Designing a minibinder against a GrpB family protein

The surface covered by this binder lay on a GrpB family protein, mainly across helices near the end of the chain, with neighboring strands and loops along the edge. The binder was a helical miniprotein of 65 residues.

Target sequence: MKFLSPDKYQQHCNARFDYYLIQVGRLLPTARVEHVGSSSIPGTISKGDLDILVGVEAHELEASVRVLLTLGFQEKKNTLRTRELCMLESTSEDVAFQVVAIGSEFECFLGFRDRLRAFPDLVIQYNELKKSCEGLSHDEYREKKSTFIEHVLTQALIG

Starting binder: MSAAEKEAEKYAAERFDRRRKEIVARIKEIRASDDSSEETREEYRYLIELLRAMLRLRVRSLQRL

Co-folded model of the target and the binder:
């Protein structure tokens, strides 16, 4: 895994988010569109990918997914898919949509972002975790990352 | 993924979400109470540990292969 410093990627991700905010807003005018993931958190190192949460009503999720496919996205393989969650990936750039039902547990992407935005020490811990994994397998990285994310989300739920 | 596998995952996801909400609600109920009994403290520790384990499993499911 190779991680970029924020000055190498975040300005570009912000510009691409602004682009998709407009495109999604045109197609889904009532959707909640949010910048999430590492690129939305100042100071965070990352591979430089962009994650966008698209919040819709649960009964509209399937139709919303079909509409978003017209932007050159496809459903991500081997990811959790429920009535309340569909993960899409761009076929042309490192951009993903997390299409979620408003009010569902999958708003957790926002909870994670908000806590890291609020607590700079967590960003330092997350970056140190990522750097410690640069020589490790993908499985080892996923395990350490999952533990960190679980810790943050537990605090958000009960904290 | 087959249609049957998708239906099974939907069922499992709904039960996971219901159980998680029940656990969080019970944790908050204990925190709001004045009950300091050993049984209640043991239940609280168990529920916290269970919630953390459930969240780790969910987080792993949200990540790419």
């Amino acid at each position: 895994m190779k991680f970029l410093s924020p000055d190498k990627y975040q300005q570009h991700c912000n510009a691409r988010f602004d682009y998709y905010l407009i495109q999604v807003g045109r197609l889904l005018p009532t959707a909640r569109v949010e910048h999430v993931g590492s690129s939305s958190i100042p100071g965070t190192i990352s591979k430089g990918d962009l994650d966008i949460l698209v919040g819709v009503e649960a009964h509209e999720l399937e139709a919303s997914v079909r509409v978003l496919l017209t932007l050159g996205f496809q459903e991500k393989k081997n990811t959790l898919r429920t009535r309340e969650l569909c993960m899409l990936e761009s076929t042309s750039e490192d951009v993903a949509f997390q299409v979620v039902a408003i009010g569902s547990e999958f708003e957790c992407f926002l909870g994670f972002r908000d806590r890291l935005r609020a607590f700079p020490d967590l960003v330092i811990q997350y970056n140190e975790l990522k750097k410690s994994c640069e020589g490790l397998s993908h499985d080892e990285y996923r395990e350490k990352k999952s533990t960190f994310i679980e810790h943050v989300l537990t605090q958000a739920l009960i904290g | 993924m087959s249609a049957a596998e998708k239906e099974a995952e939907k069922y499992a996801a709904e039960r996971f979400d219901r159980r998680r909400k029940e656990i969080v609600a019970r944790i908050k109920e204990i925190r709001a109470s004045d009950d300091s009994s050993e049984e209640t403290r043991e239940e609280y520790r168990y529920l916290i540990e269970l919630l953390r384990a459930m969240l780790r499993l969910r987080v792993r499911s949200l990540q790419r292969l």

Every structure and every effect on binding described here was computed, not measured. Each round made substitutions in the best design so far, called the reference, and was compared with it.

Round 1. K10Y/E14W/V24I/Q63Y left predicted affinity about the same. Binder positions 10 and 14 both let go of target R83, removing a like-charge contact but also a salt bridge. Y63 traded a hydrogen bond with target S146 for packing against K145 and I149, and I24 leaned more firmly on target L157. Gains and losses may have cancelled, and the starting design remained the reference.

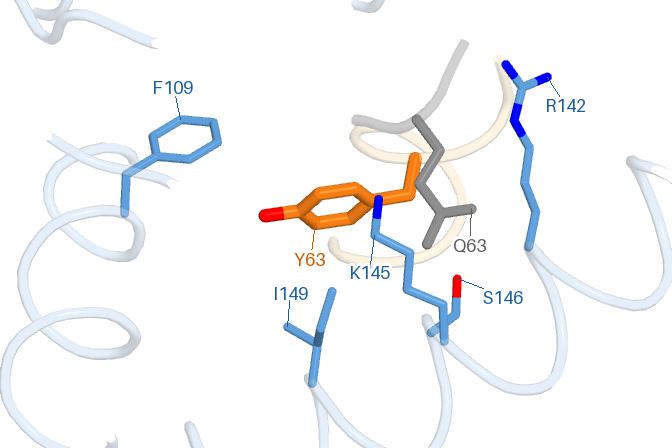
Q63Y, with the old side chain in gray, the new one in orange and target residues, including K145, S146 and I149, in blue. These views use one predicted model apiece and draw its polar contacts as dashes; the text follows the consensus of the predictions, so the two can differ.

Round 2. V59H/L62V was computed to be unfavorable and was dropped. In the binder's third helix, V59 had rested on target S146 and I149, and L62 on M87, F106 and F109. The variant could not be placed reliably, so its contacts were unknown. A polar ring and a shortened side chain plausibly suited this largely hydrophobic patch poorly.

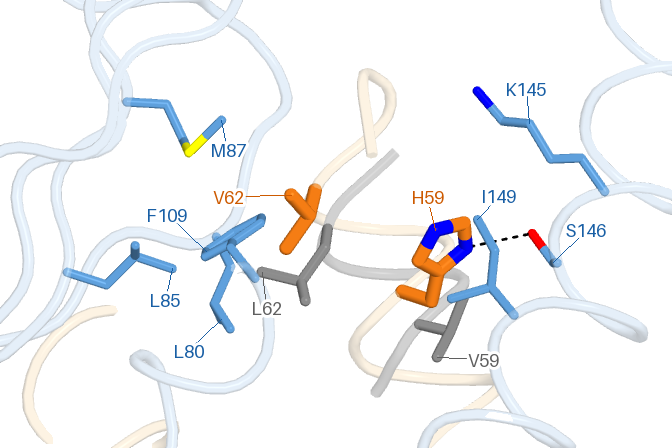
V59H and L62V beside target M87, F109, S146 and I149.

Round 3. With L65M, predicted affinity was essentially unchanged. The binder's terminal leucine had lain against target N78, whereas methionine only grazed N78 and T79. A few contacts elsewhere faded too, including the hydrogen bond from binder Q63 to target S146. The tail seemed to contribute little in this arrangement, and leucine stayed.

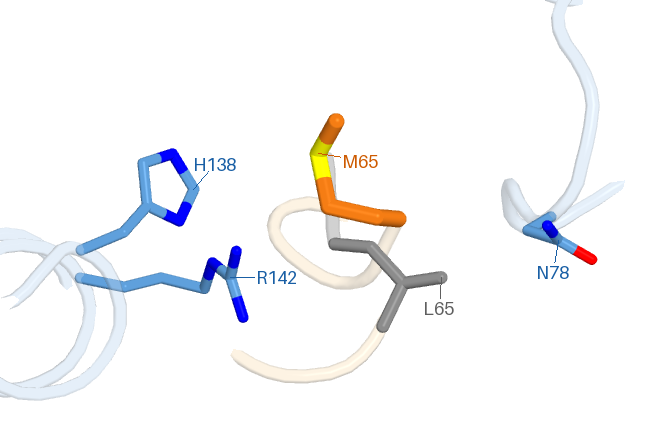
L65M near target N78, H138 and R142.

Round 4. K28R was computed to be neutral. In the binder's second helix, lysine had only brushed target L157, while arginine donated a hydrogen bond to that residue's backbone. Such a bond at the rim competes with water, which may explain the lack of benefit. The reference stood.

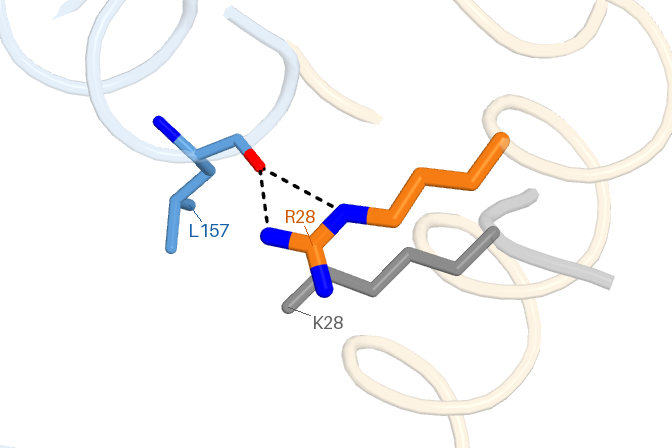
K28R next to target L157.

Round 5. The V59N/L62F variant was predicted to bind more weakly and was set aside. No dependable pose emerged to replace the packing of binder V59 on target I149 and binder L62 on target F106 and F109. Position 62 had now been made both smaller and larger, but always alongside a polar residue at 59, so neither position could be blamed alone.

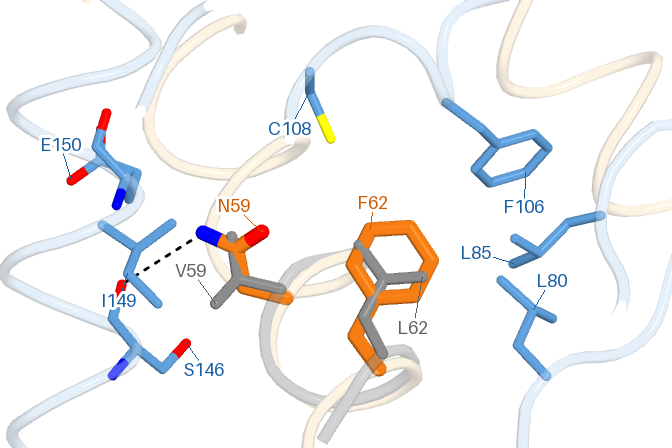
V59N and L62F among target L85, F106, S146 and I149.

Round 6. R52K made no real difference to predicted affinity and was not kept. Like the arginine in the binder's third helix, lysine lay against target E150 and T154, but it lacked the salt bridge to E150. That bridge appeared dispensable here, perhaps because binder R56 paired with the same glutamate.

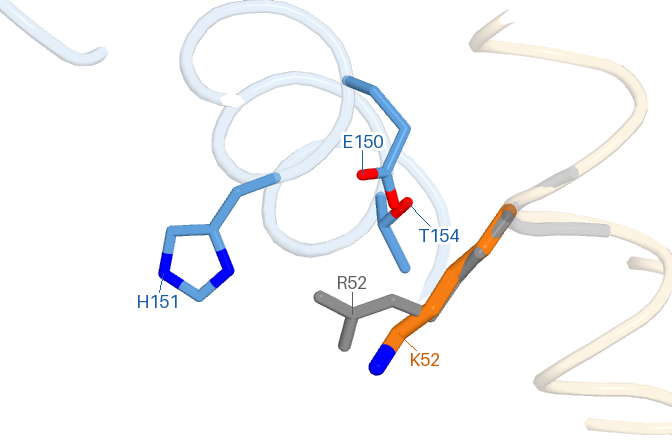
R52K beside target E150, H151 and T154.

Round 7. For L55F/R56N, predicted affinity was lower, and the reference was retained. Binder L55 had nestled against target T154 and L157, and binder R56 had formed a salt bridge with target E150. The variant's position on the target was uncertain. The rigid ring may have crowded the helix face, or asparagine may have been too short to contribute.

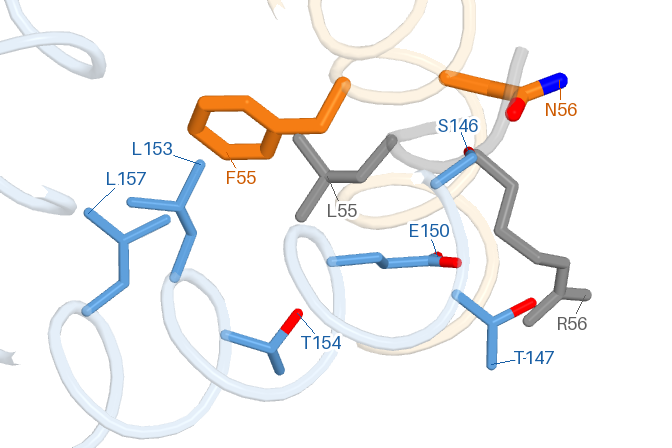
L55F and R56N facing target E150, L153, T154 and L157.

Round 8. D17L/R20K/R52A/R60V was predicted to bind about as tightly as the reference, which stayed. L17 removed a negative charge beside target E105, and K20 remained peripheral, but A52 and V60 gave up salt bridges to target E150 and E143. The binder shifted, bringing its F16, V24 and K28 against target E105, L157 and I158, respectively. New packing may have offset the lost charge pairs.

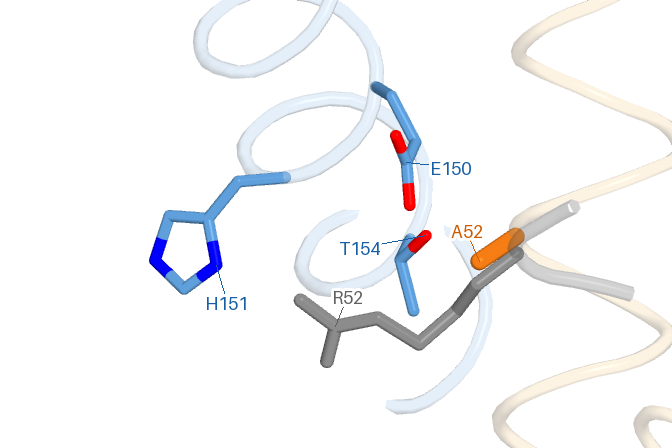
R52A near target E150, H151 and T154.

Round 9. D17Y was expected to enhance affinity, and it became the new reference. In the binder's second helix, aspartate had sat against target E105, acid beside acid. Tyrosine lay on S104 and E105 without that repulsion, a likely contribution, although the mixed set containing D17L had brought no net gain. Elsewhere, binder E7 paired with target R83, and binder L51 reached target I158.

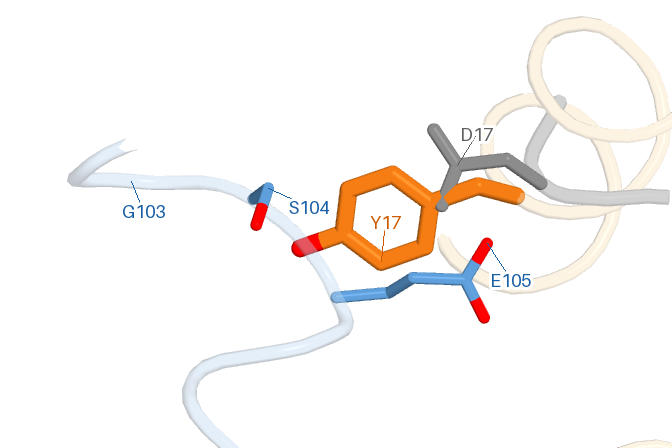
D17Y beside target G103, S104 and E105.

Round 10. Predicted affinity increased with Y17G/R56Y, and both substitutions were carried forward. G17 lost the tyrosine's packing on target S104 and E105, and Y56 lost the arginine's contact with target E150. Neither held the target steadily, so their own contacts did not explain the gain. The binder had moved, however, and its R20 now formed a salt bridge with target E105, while its V24 met target L157. The benefit may have come from that repositioning.

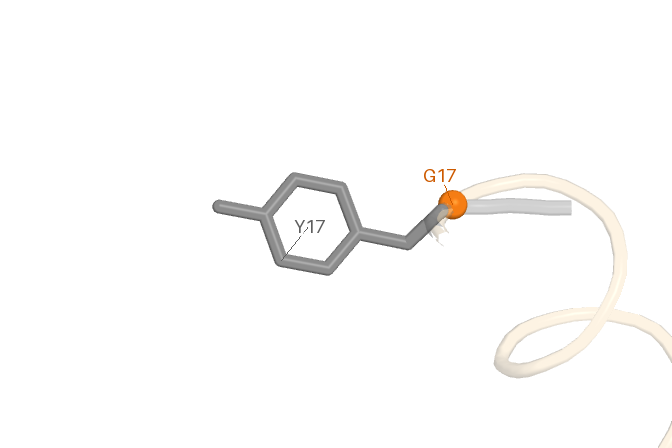
Y17G, with the old binder laid onto the new pose and no target residue close enough to be drawn.

Round 11. M1E/L51I/R58W/S61M was computed to be strongly unfavorable and was discarded. W58 hydrogen-bonded to target E105 and reached L157, but could not reproduce the arginine's salt bridge with E105. M61 added target L80 to the serine's contacts with F106 and F109. E1 moved from target R83 to N78, and I51 lost an already faint contact. The missing charge pair or the extra bulk were plausible causes, though neither was isolated.

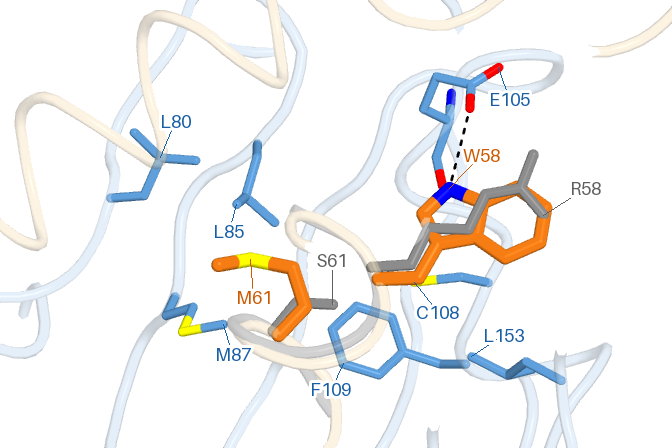
R58W and S61M among target L80, M87, E105, C108, F109 and L153.

Round 12. R60K/S61Q/Q63G/L65F was predicted to bind far more tightly and took over as the reference. The pose shifted, and the terminal residue, previously against target D51, Q98 and F109, now settled as phenylalanine among C108, F109, F112 and I149, a hydrophobic pocket well suited to a ring. K60 gained a salt bridge with target E143, and Q61 left target F106 and F109 for L80. G63 surrendered hydrogen bonds to target K145 and S146, but its flexibility may have let the tail turn into place. The credit belonged to the set as a whole.

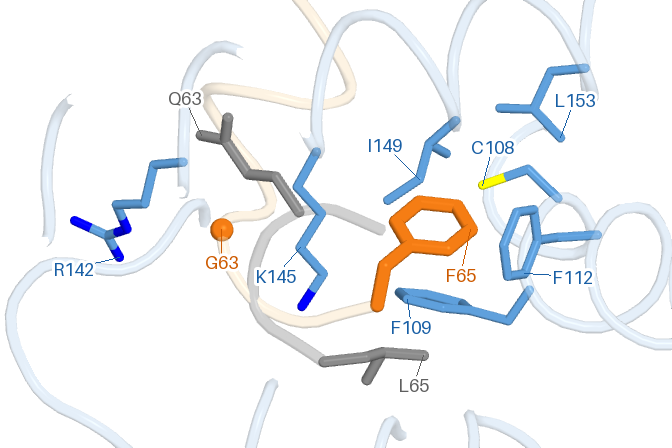
Q63G and L65F with target C108, F109, F112, R142 and I149.

Round 13. R52I was expected to reduce affinity, so arginine stayed. Isoleucine still touched target E150 but could not form the salt bridge. Losing that bridge had been tolerated in rounds 6 and 8, when binder position 56 was still arginine. With tyrosine there, R52 may have mattered more as the glutamate's remaining charge partner.

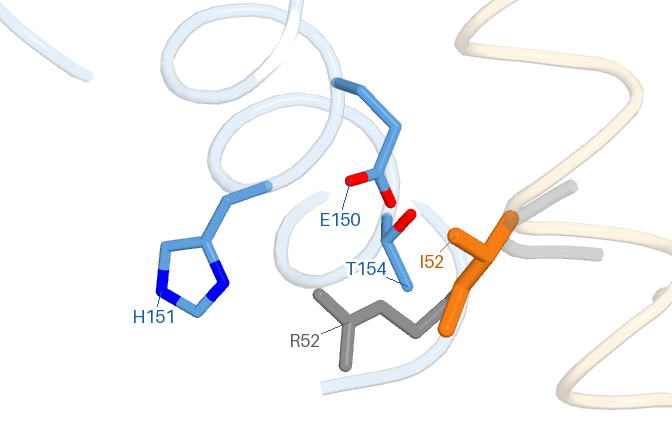
R52I beside target E150, H151 and T154.

Round 14. With R15N/Y46F/R58M/V59A, predicted affinity decreased sharply, and the reference held. Binder positions 15 and 46 had no lasting target contact before or after. M58 lay against target E105, F106 and C108 without the arginine's salt bridge, and A59 offered less nonpolar surface to target I149. The binder also slid, losing the bridge from its K60 to target E143 and the contacts of its R20 and V24 with target L157. Positions 58 and 59 were the likelier culprits.

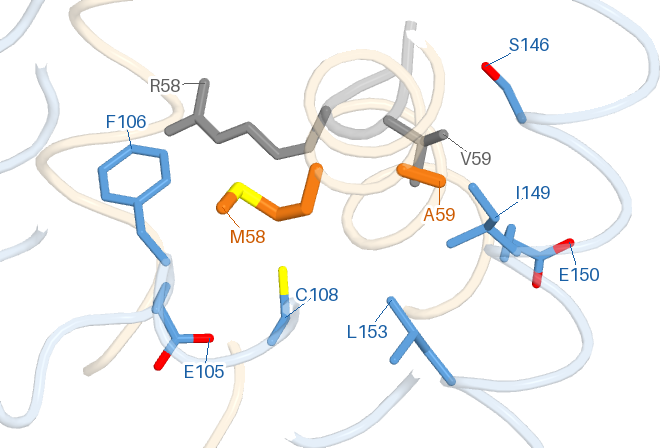
R58M and V59A near target E105, F106, C108, S146 and I149.

Round 15. Predicted affinity was much lower for R58M/V59Y/G63D/R64E, which was rejected. Binder R64 had formed salt bridges with target D49, D51 and D94 and a hydrogen bond to the L50 backbone. E64 paired with target K76 instead, but put a negative charge beside D51. M58 again lacked the bridge to target E105, and the bulkier Y59 spread from target I149 toward C108 and L153. New bridges from D63 to target R142 and K145 apparently could not compensate.

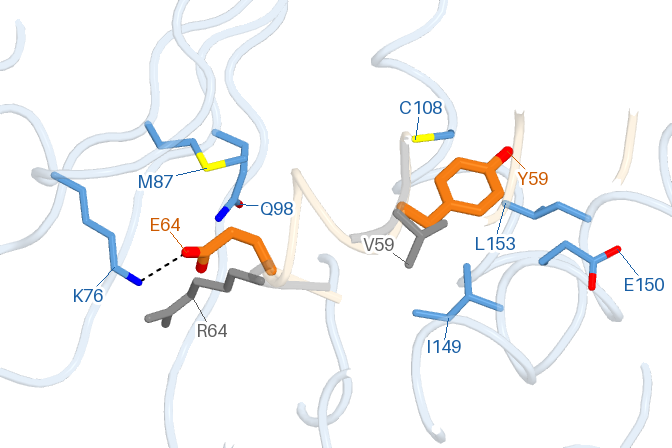
V59Y and R64E with target K76, M87, Q98, C108, I149 and L153.

Round 16. Q61M on its own was computed to be highly unfavorable, and glutamine was kept. Methionine preserved the contact with target L80 and even added a backbone-to-backbone hydrogen bond, so the local contacts did not explain the drop. Farther away, binder F16, R20 and R58 lost their packing on target E105, L157 and F106, respectively, suggesting a subtle disturbance of the wider fit.

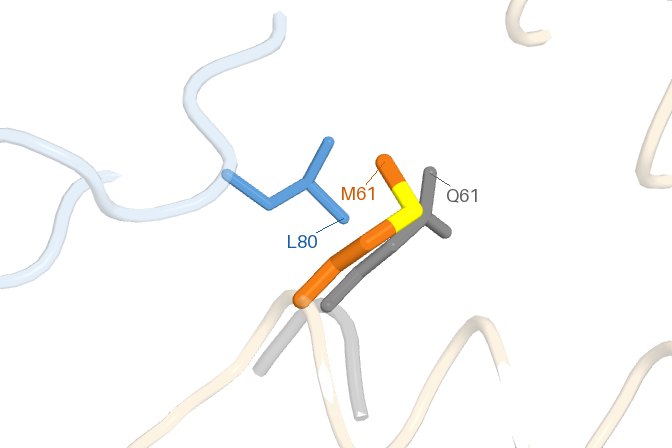
Q61M next to target L80.

Round 17. G17S/L51F/K60L/F65L was predicted to bind much more weakly and was not adopted. L65 still touched target C108, F109 and I149 but no longer reached F112, and L60 lay against target E143 without the lysine's salt bridge. S17 gained a hydrogen bond to target E105, while F51 moved from target I158 to T154 and L157, and binder R20 and V24 left that leucine. A less completely filled pocket and the lost charge pair probably both contributed.

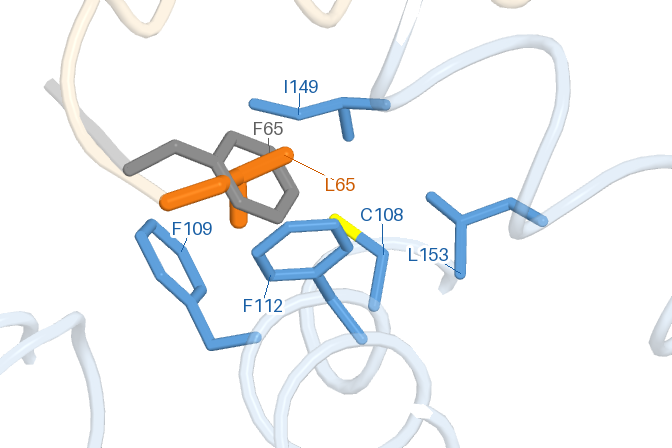
F65L among target C108, F109, F112, I149 and L153.

The best design overall came from round 12 and differed from the start by D17G/R56Y/R60K/S61Q/Q63G/L65F. Its predicted affinity was far higher, and its interface was modelled with confidence. In that model, binder Y56 hydrogen-bonded to target E143 and lay along S146, T147 and E150.

Final binder: MSAAEKEAEKYAAERFGRRRKEIVARIKEIRASDDSSEETREEYRYLIELLRAMLYLRVKQLGRF

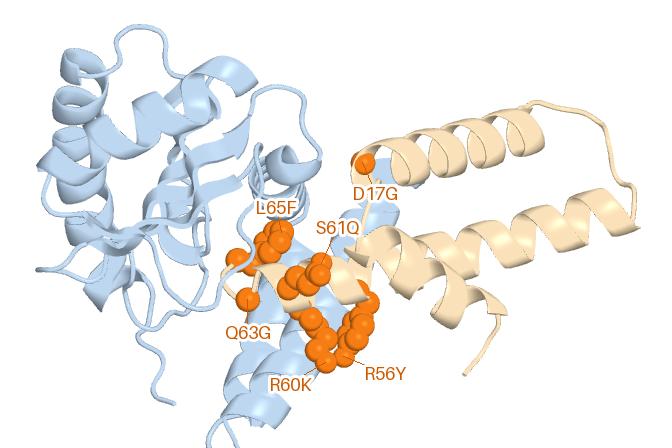
The final complex, with the target in pale blue, the binder in pale orange and side chains that differ from the start as orange spheres.

For this target, the predictions favored a hydrophobic core carried by the binder's third helix and tail: L55 against target L153 and L157, a compact V59 on I149, L62 on F106 and F109, and an aromatic F65 reaching F112. The binder's second helix supported it, with V24, I27 and R31 on target L157 or I158. Around the core, the predictions favored positive side chains facing the target's acids: R52 at E150, R58 at E105, K60 at E143, and R64 at D49, D51 and D94. Glycine at binder positions 17 and 63 and tyrosine at 56 accompanied the gains.

The predictions argued against acids at binder positions 17 and 64, methionine in place of Q61, and removing the charge at 52 in the final arrangement. Variants that replaced L55, R58, V59 or L62 also fared worse, though always with other substitutions present. Throughout, an added contact was computed to be no guarantee of a gain, and the fit of the whole binder appeared to matter more.